Designing a minibinder against Cas2

The target is the CRISPR-associated endoribonuclease Cas2 from Bacillota.

Target sequence: MHTLVIYDIPSTKIRGKIAEACMDYGLDRIQWSAFLGDINHNRREELEARLRKVLGRRAGTIQLFPVCEKDLSLRIIIEVRKEDEKKDDGDEPKKRQRRKRKQEAKG

Starting minibinder: MKKKKLSEERRLRNAKKRKEYRRENEEFKKNLVKLLSPYFPERIKNGGISPAEAASILEEVDQMFDRSTEYMIEDLDKEQ

The two are predicted to dock like this:
Amino acid sequence: MHTLVIYDIPSTKIRGKIAEACMDYGLDRIQWSAFLGDINHNRREELEARLRKVLGRRAGTIQLFPVCEKDLSLRIIIEVRKEDEKKDDGDEPKKRQRRKRKQEAKG
Amino acid sequence: MKKKKLSEERRLRNAKKRKEYRRENEEFKKNLVKLLSPYFPERIKNGGISPAEAASILEEVDQMFDRSTEYMIEDLDKEQ
């Protein structure tokens, strides 16, 4: 069963630690504050405990949703590839450089 | 001369990144609603939450990602 982790945390440092925890447990980033992956119940409970410890008394919200794999297979490819980006105005697909989405705050 | 040109290029790049972050957030929220939609009807059927609670949770999630995107934009602005 897949687990979706989403969070709303003002602190940049804590967000980084939450993201690291999710990746350590094998979840994949699907947005700035969203991770998704197939982890068993024991691993999910361990992750929950780690996320709670990382957040501590800091302001923020972390939510974990169980997601049925069947629903993922039938409905959801959450993907916007840069090379296939297009607008509603009907432009033909253009070739673009293939870059994964990246958080860059150091610019 | 080089410093001034690099600063202008960085400013333009950051402006494009801000627009991209907001656009991607809107697309992601639409896809996220689709991901979560089957989950809430099942929870309602099983007596776990009411339809009003489900609608409130979806609205909260939508607001969470708007705030998260603004955090990303704020971090980008702090680099300046």

All structures and binding outcomes described here are computational predictions, and none has been measured.

The first step combines Y21E, E27Q, R67K and L76D, and predicted affinity falls. Neither this variant nor the starting design docks convincingly, so no contact explains the loss. The start remains the current lead.

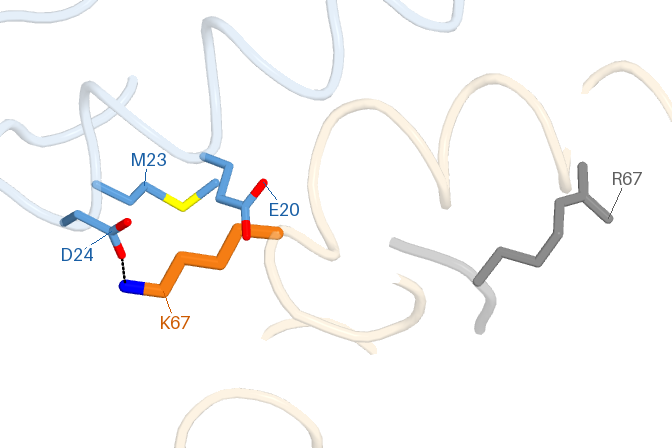
R67K near the target's Glu20, Met23 and Asp24, with the old side chain gray, the new one orange and target residues blue. Dashes in these pictures mark polar contacts in a single prediction; a bond that most other predictions lack is treated as absent in the text.

With M64R and E79Q, the design is expected to be a weaker binder. A greasy methionine in the second helix becomes charged and the tail loses an acid, but again there is no reliable complex to interpret.

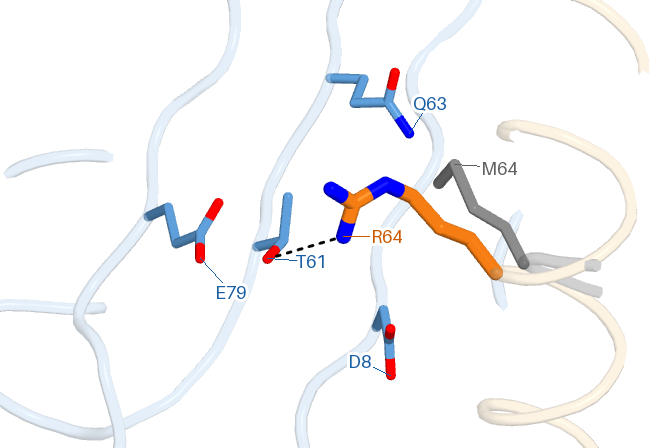
M64R beside the target's Asp8, Thr61 and Gln63.

N14R and Y71F leave predicted binding about unchanged. With the binding mode still unresolved, this says little about the hydroxyl removed at position 71. Neither change is kept.

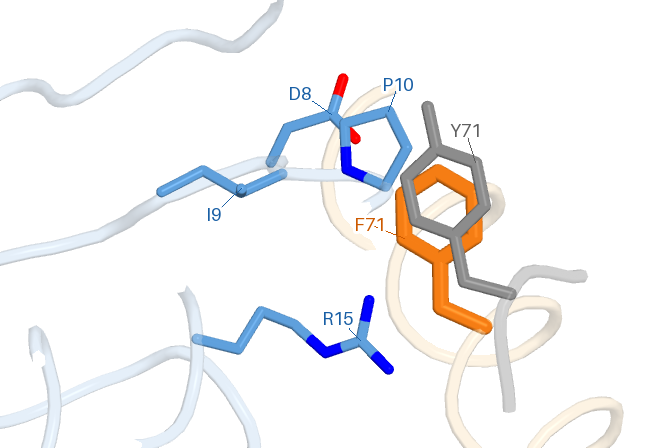
Y71F with the target's Asp8, Ile9, Pro10 and Arg15.

Next comes R43W, and predicted affinity rises. A well-defined complex now appears, in which Trp43, on the binder's first helix, rests against the target's Lys70 and Leu72 and hydrogen-bonds to the backbone of its Glu69. The indole offers both a broad nonpolar face and a hydrogen-bond donor, which probably suits this loop better than a flexible, charged arginine. This design becomes the current lead.

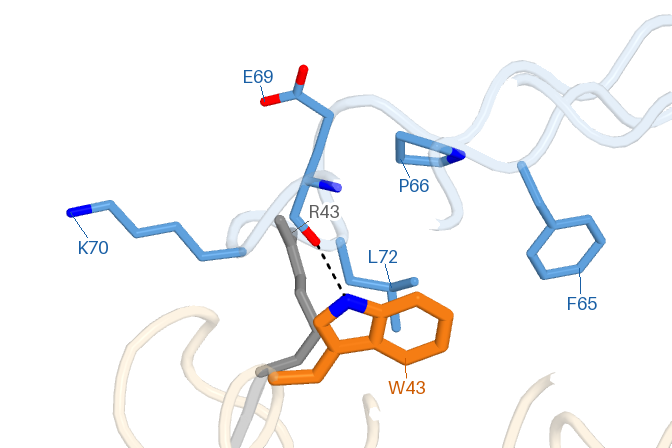
R43W by the target's Glu69, Lys70 and Leu72.

N25L, Y39W, N46S and I49K together greatly reduce predicted binding. In the current lead, the two asparagines only graze the target, whereas Tyr39 lies on the target's Val67 and Cys68, and Ile49 on its Leu72. The variant has no dependable placement. A bulkier ring or a charge at these nonpolar contacts could be responsible, but the four changes cannot be separated.

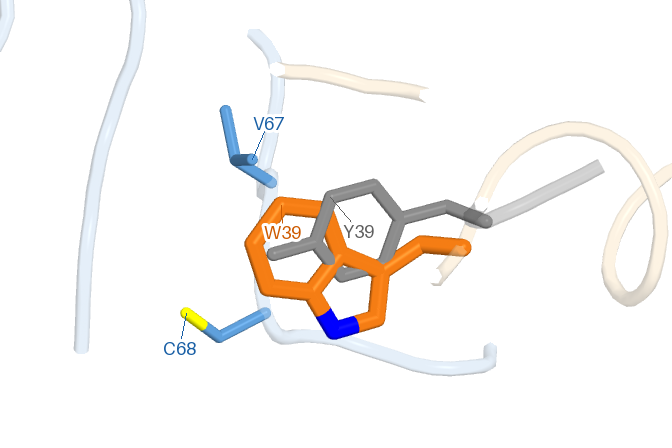
Y39W against the target's Val67 and Cys68.

The pair Y21V and S68M comes out far behind in the prediction. The binder's Tyr21 lies against the target's Trp32, and its Ser68 hydrogen-bonds to the target's Ser33. One change removes an aromatic face, the other puts a longer side chain in place of a hydroxyl, and either might explain why the docking becomes uncertain.

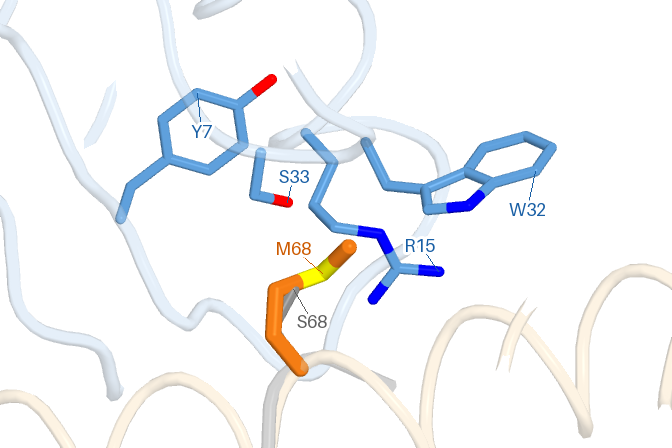
S68M among the target's Tyr7, Arg15, Trp32 and Ser33.

A step with E24D and I57V is predicted to bind more weakly, with no clear binding mode. Each change shortens a contacting side chain by one carbon: Glu24 touches the target's Trp32, and Ile57 its Phe65 and Arg75. The shorter residues may no longer reach.

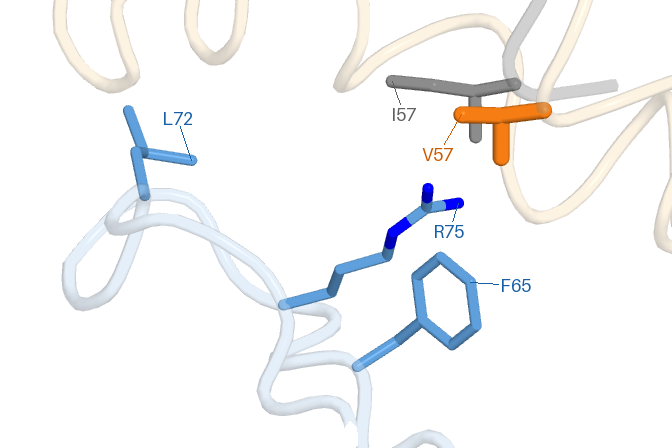
I57V near the target's Phe65, Leu72 and Arg75.

When W43S is paired with F65V, predicted affinity holds about level. Ser43 merely brushes the target's Asp71 and Leu72, and Val65 gives up the contacts that the binder's Phe65 makes with the target's Ile6 and Ala34. The binder's Tyr71 also loses a hydrogen bond to the target's Asp8. New contacts may compensate, including the binder's Leu36 on the target's Leu4 and its Phe40 on the target's Leu72. Neither large ring seems indispensable, but the current lead stays.

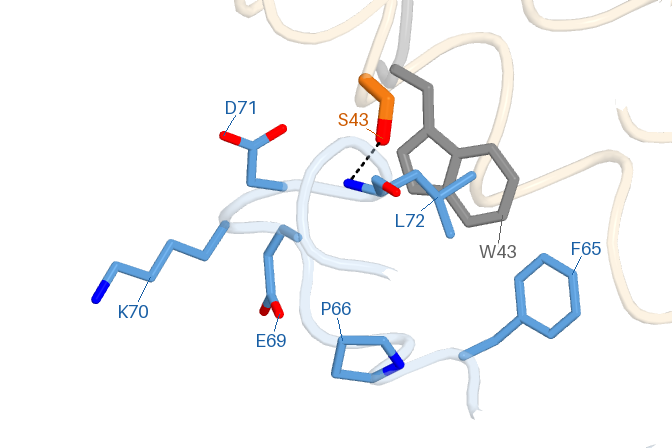
W43S with the target's Glu69, Lys70, Asp71 and Leu72.

W43T alone lowers predicted affinity, and the complex is no longer well defined. Threonine is presumably too small to replace the indole on the target's loop. Serine may have been tolerated because F65V came with it, though the two small residues could also behave differently.

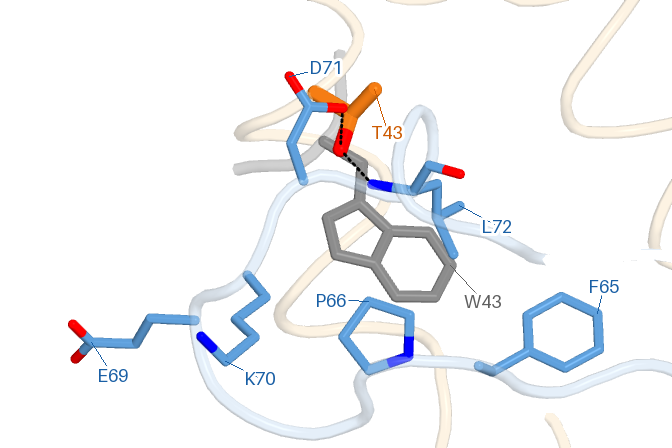
W43T beside the target's Glu69, Lys70 and Leu72.

Combining N25D, F28W, Y39R and Y71M gives what is expected to be a much weaker binder, without a credible docking. Three aromatic contacts are altered at once: Phe28 on the target's Ile30, Gln31 and Ala34; Tyr39 on its Val67 and Cys68; and Tyr71, which hydrogen-bonds to its Asp8 and covers Ile9 and Pro10. No single change can be blamed.

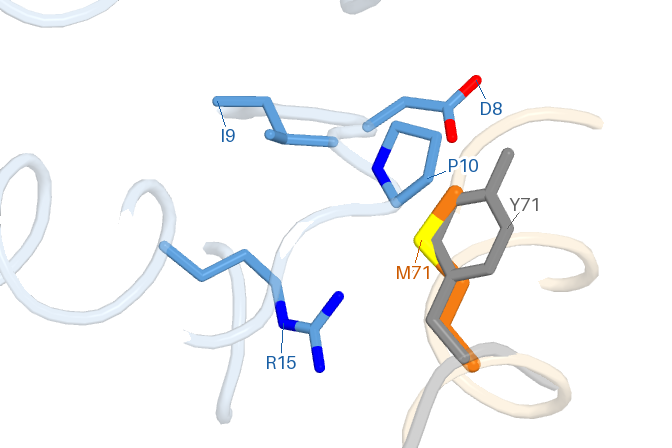
Y71M near the target's Asp8, Ile9 and Pro10.

With Y39W and S68K, predicted binding is sharply reduced and the placement is again uncertain. Tryptophan may fit the target's Val67 and Cys68 poorly, or lysine may be too long to replace the serine bonded to its Ser33. Both positions have now been enlarged twice in losing variants, though never alone.

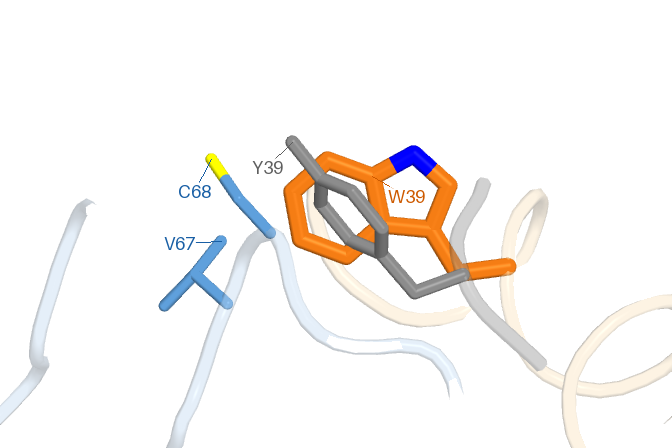
Y39W next to the target's Val67 and Cys68.

The design carrying P41R and F65A is predicted to bind far more tightly. Position 41 makes no lasting target contact before or after, and Ala65 abandons the phenylalanine's contacts with the target's Ile6 and Ala34. The binder's Phe28 now reaches that Ile6 and its Leu32 meets the target's Leu4, while Trp43 loses its hydrogen bond and, like Ile49, leaves the target's Leu72. Removing a bulky ring may let the helices settle against the target's strands, and replacing proline may steady the first helix. Credit cannot be divided, and both changes enter the current lead.

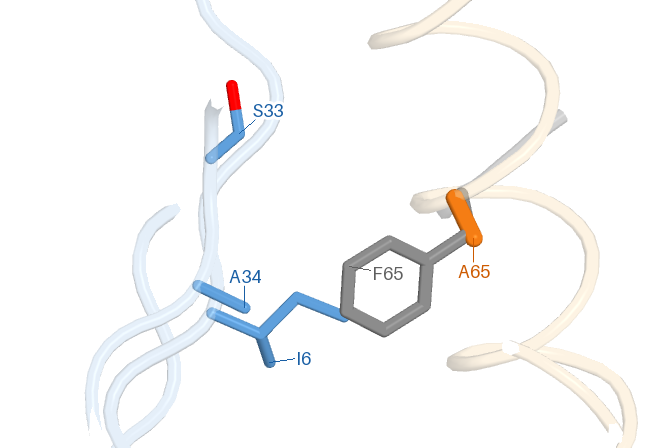
F65A with the target's Ile6, Ser33 and Ala34.

For Y21M, F28Y, L36A and R67F, predicted affinity falls steeply and no reliable complex remains. All four positions touch the target in the current lead: Tyr21 at its Trp32, Phe28 around its Ile6 and Ile30, Leu36 at its Leu4 and Phe65, and Arg67 at its Asp8. Lost nonpolar packing, a poorly accommodated hydroxyl or the missing positive charge could each contribute.

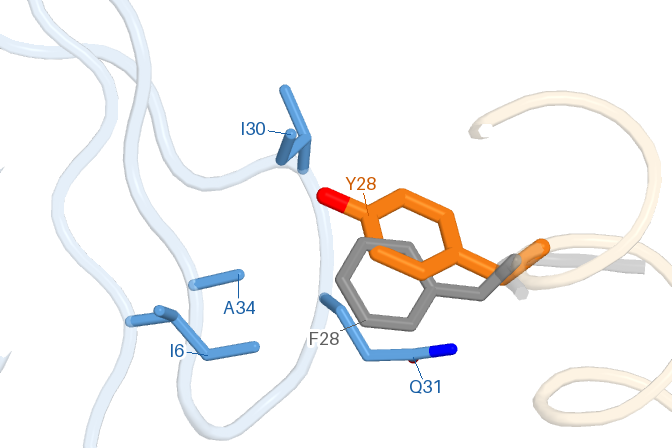
F28Y among the target's Ile6, Ile30, Gln31 and Ala34.

F28D by itself comes out far behind in the prediction. Phenylalanine covers the target's Ile6, Ile30, Gln31 and Ala34, while aspartate touches only Gln31. The binder's Tyr39 also leaves the target's Leu74, and new hydrogen bonds to Gln31 from the binder's Asn25 and Ser68 do not make up the loss. This largely nonpolar patch appears to need a hydrophobic cover, which a small acid cannot supply.

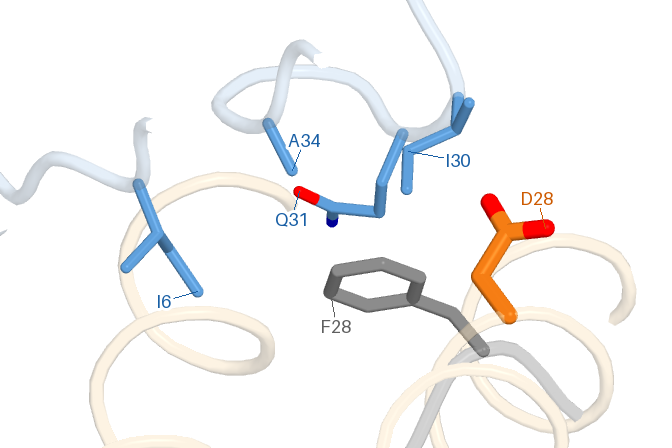
F28D facing the target's Ile6, Ile30, Gln31 and Ala34.

Y71V, another single change, greatly reduces predicted binding. Tyrosine hydrogen-bonds to the target's Asp8 and lies across its Ile9, Pro10 and Arg15, but valine keeps only the Arg15 contact. The binder's Tyr39 again loses the target's Leu74. Both ring and hydroxyl are gone, so their separate worth remains unclear.

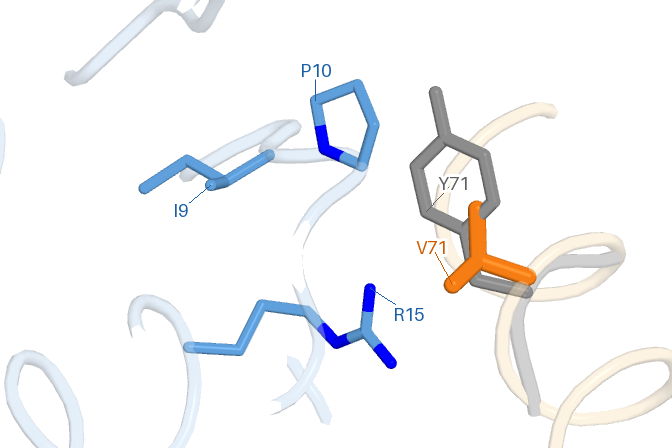
Y71V by the target's Ile9, Pro10 and Arg15.

With K17I, Y21W, S68G and M72A, the design is expected to be a stronger binder. Position 17 stays off the interface, while Trp21 and Ala72 preserve their predecessors' contacts with the target's Trp32. Gly68 gives up the serine's hydrogen bond, by now to the backbone of the target's Tyr7, and only skims its Trp32 and Ser33. The binder's Phe28 also slips off the target's Ile6. The contacts do not readily explain the gain, though a larger ring on one helix and smaller residues on the other may fit better around the target's Trp32. All four changes join the current lead.

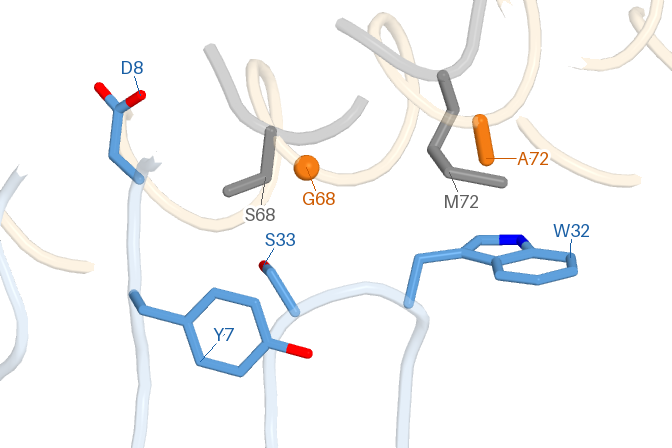
S68G and M72A near the target's Tyr7, Asp8, Trp32 and Ser33.

After E60F, predicted affinity drops a long way. The binder's Glu60 hydrogen-bonds to the target's Gln63 and forms a salt bridge with its Arg75. Phenylalanine can do neither, and simply leans on the target's Thr61 and Gln63. The binder shifts, pulling its Leu35 off the target's Leu4 and Leu36, and its own Leu36 off the target's Phe65. The polar pairing seems to help keep the hydrophobic surfaces aligned.

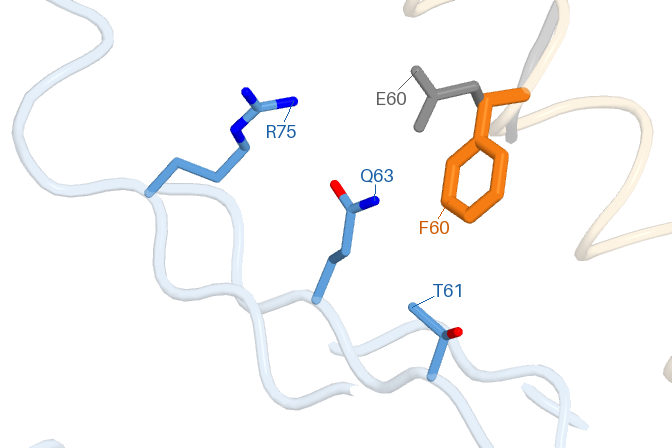
E60F with the target's Thr61, Gln63 and Arg75.

E42S together with G48A is predicted to bind more weakly. Neither position touches the target steadily before or after, yet the binder's Tyr39, Phe40 and Ile49 all lose their hold on the target's Leu74. The effect is probably indirect, perhaps because the turn between the helices needs glycine's flexibility. The current lead stands.

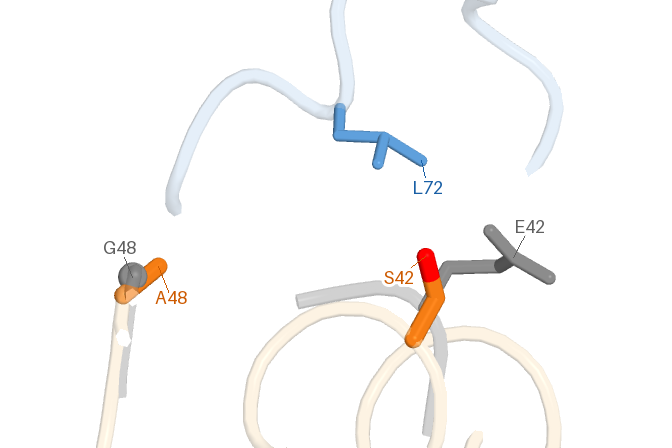
E42S and G48A with the target's Leu72.

The best design overall carries K17I, Y21W, P41R, R43W, F65A, S68G and M72A. It has a well-defined modelled interface and is predicted to bind far more tightly than the start.

Final sequence: MKKKKLSEERRLRNAKIRKEWRRENEEFKKNLVKLLSPYFREWIKNGGISPAEAASILEEVDQMADRGTEYAIEDLDKEQ

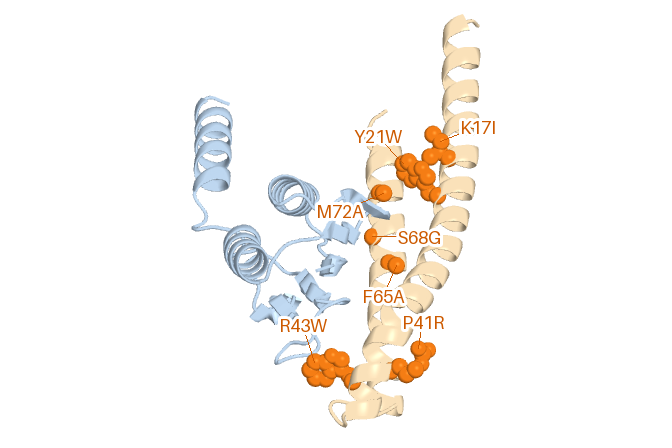
The whole final complex, with the target pale blue, the binder pale orange and side chains that differ from the start as orange spheres.

Against Cas2, the predictions favor two helices that lay hydrophobic side chains across the target's strands. The binder's Phe28 covers the target's Ile30 and Ala34, while Leu32, Leu35, Leu36, Ile57, Val61 and Met64 spread over the surface formed by the target's Leu4, Ile6 and Phe65. At one edge, the binder's Tyr39, Phe40, Trp43 and Ile49 gather around the target's Leu74. At the other, its Trp21 and Ala72 meet the target's Trp32.

Polar target residues are best met by matching partners: an acid at binder position 60 for the target's Gln63 and Arg75, Tyr71 and Arg67 for its Asp8, and Asp75 for its Thr12 and Arg15. Single changes support Phe28, Trp43, Glu60 and Tyr71 most directly. Small residues at binder positions 65, 68 and 72 are favored, but only on the evidence of combined changes.

The predictions argue against an acid at position 28, a small aliphatic residue at 71 and a hydrophobic ring in place of Glu60. More tentatively, they discourage replacing Tyr39, enlarging position 68, losing the aromatic ring at 21 or disturbing the turn between the helices.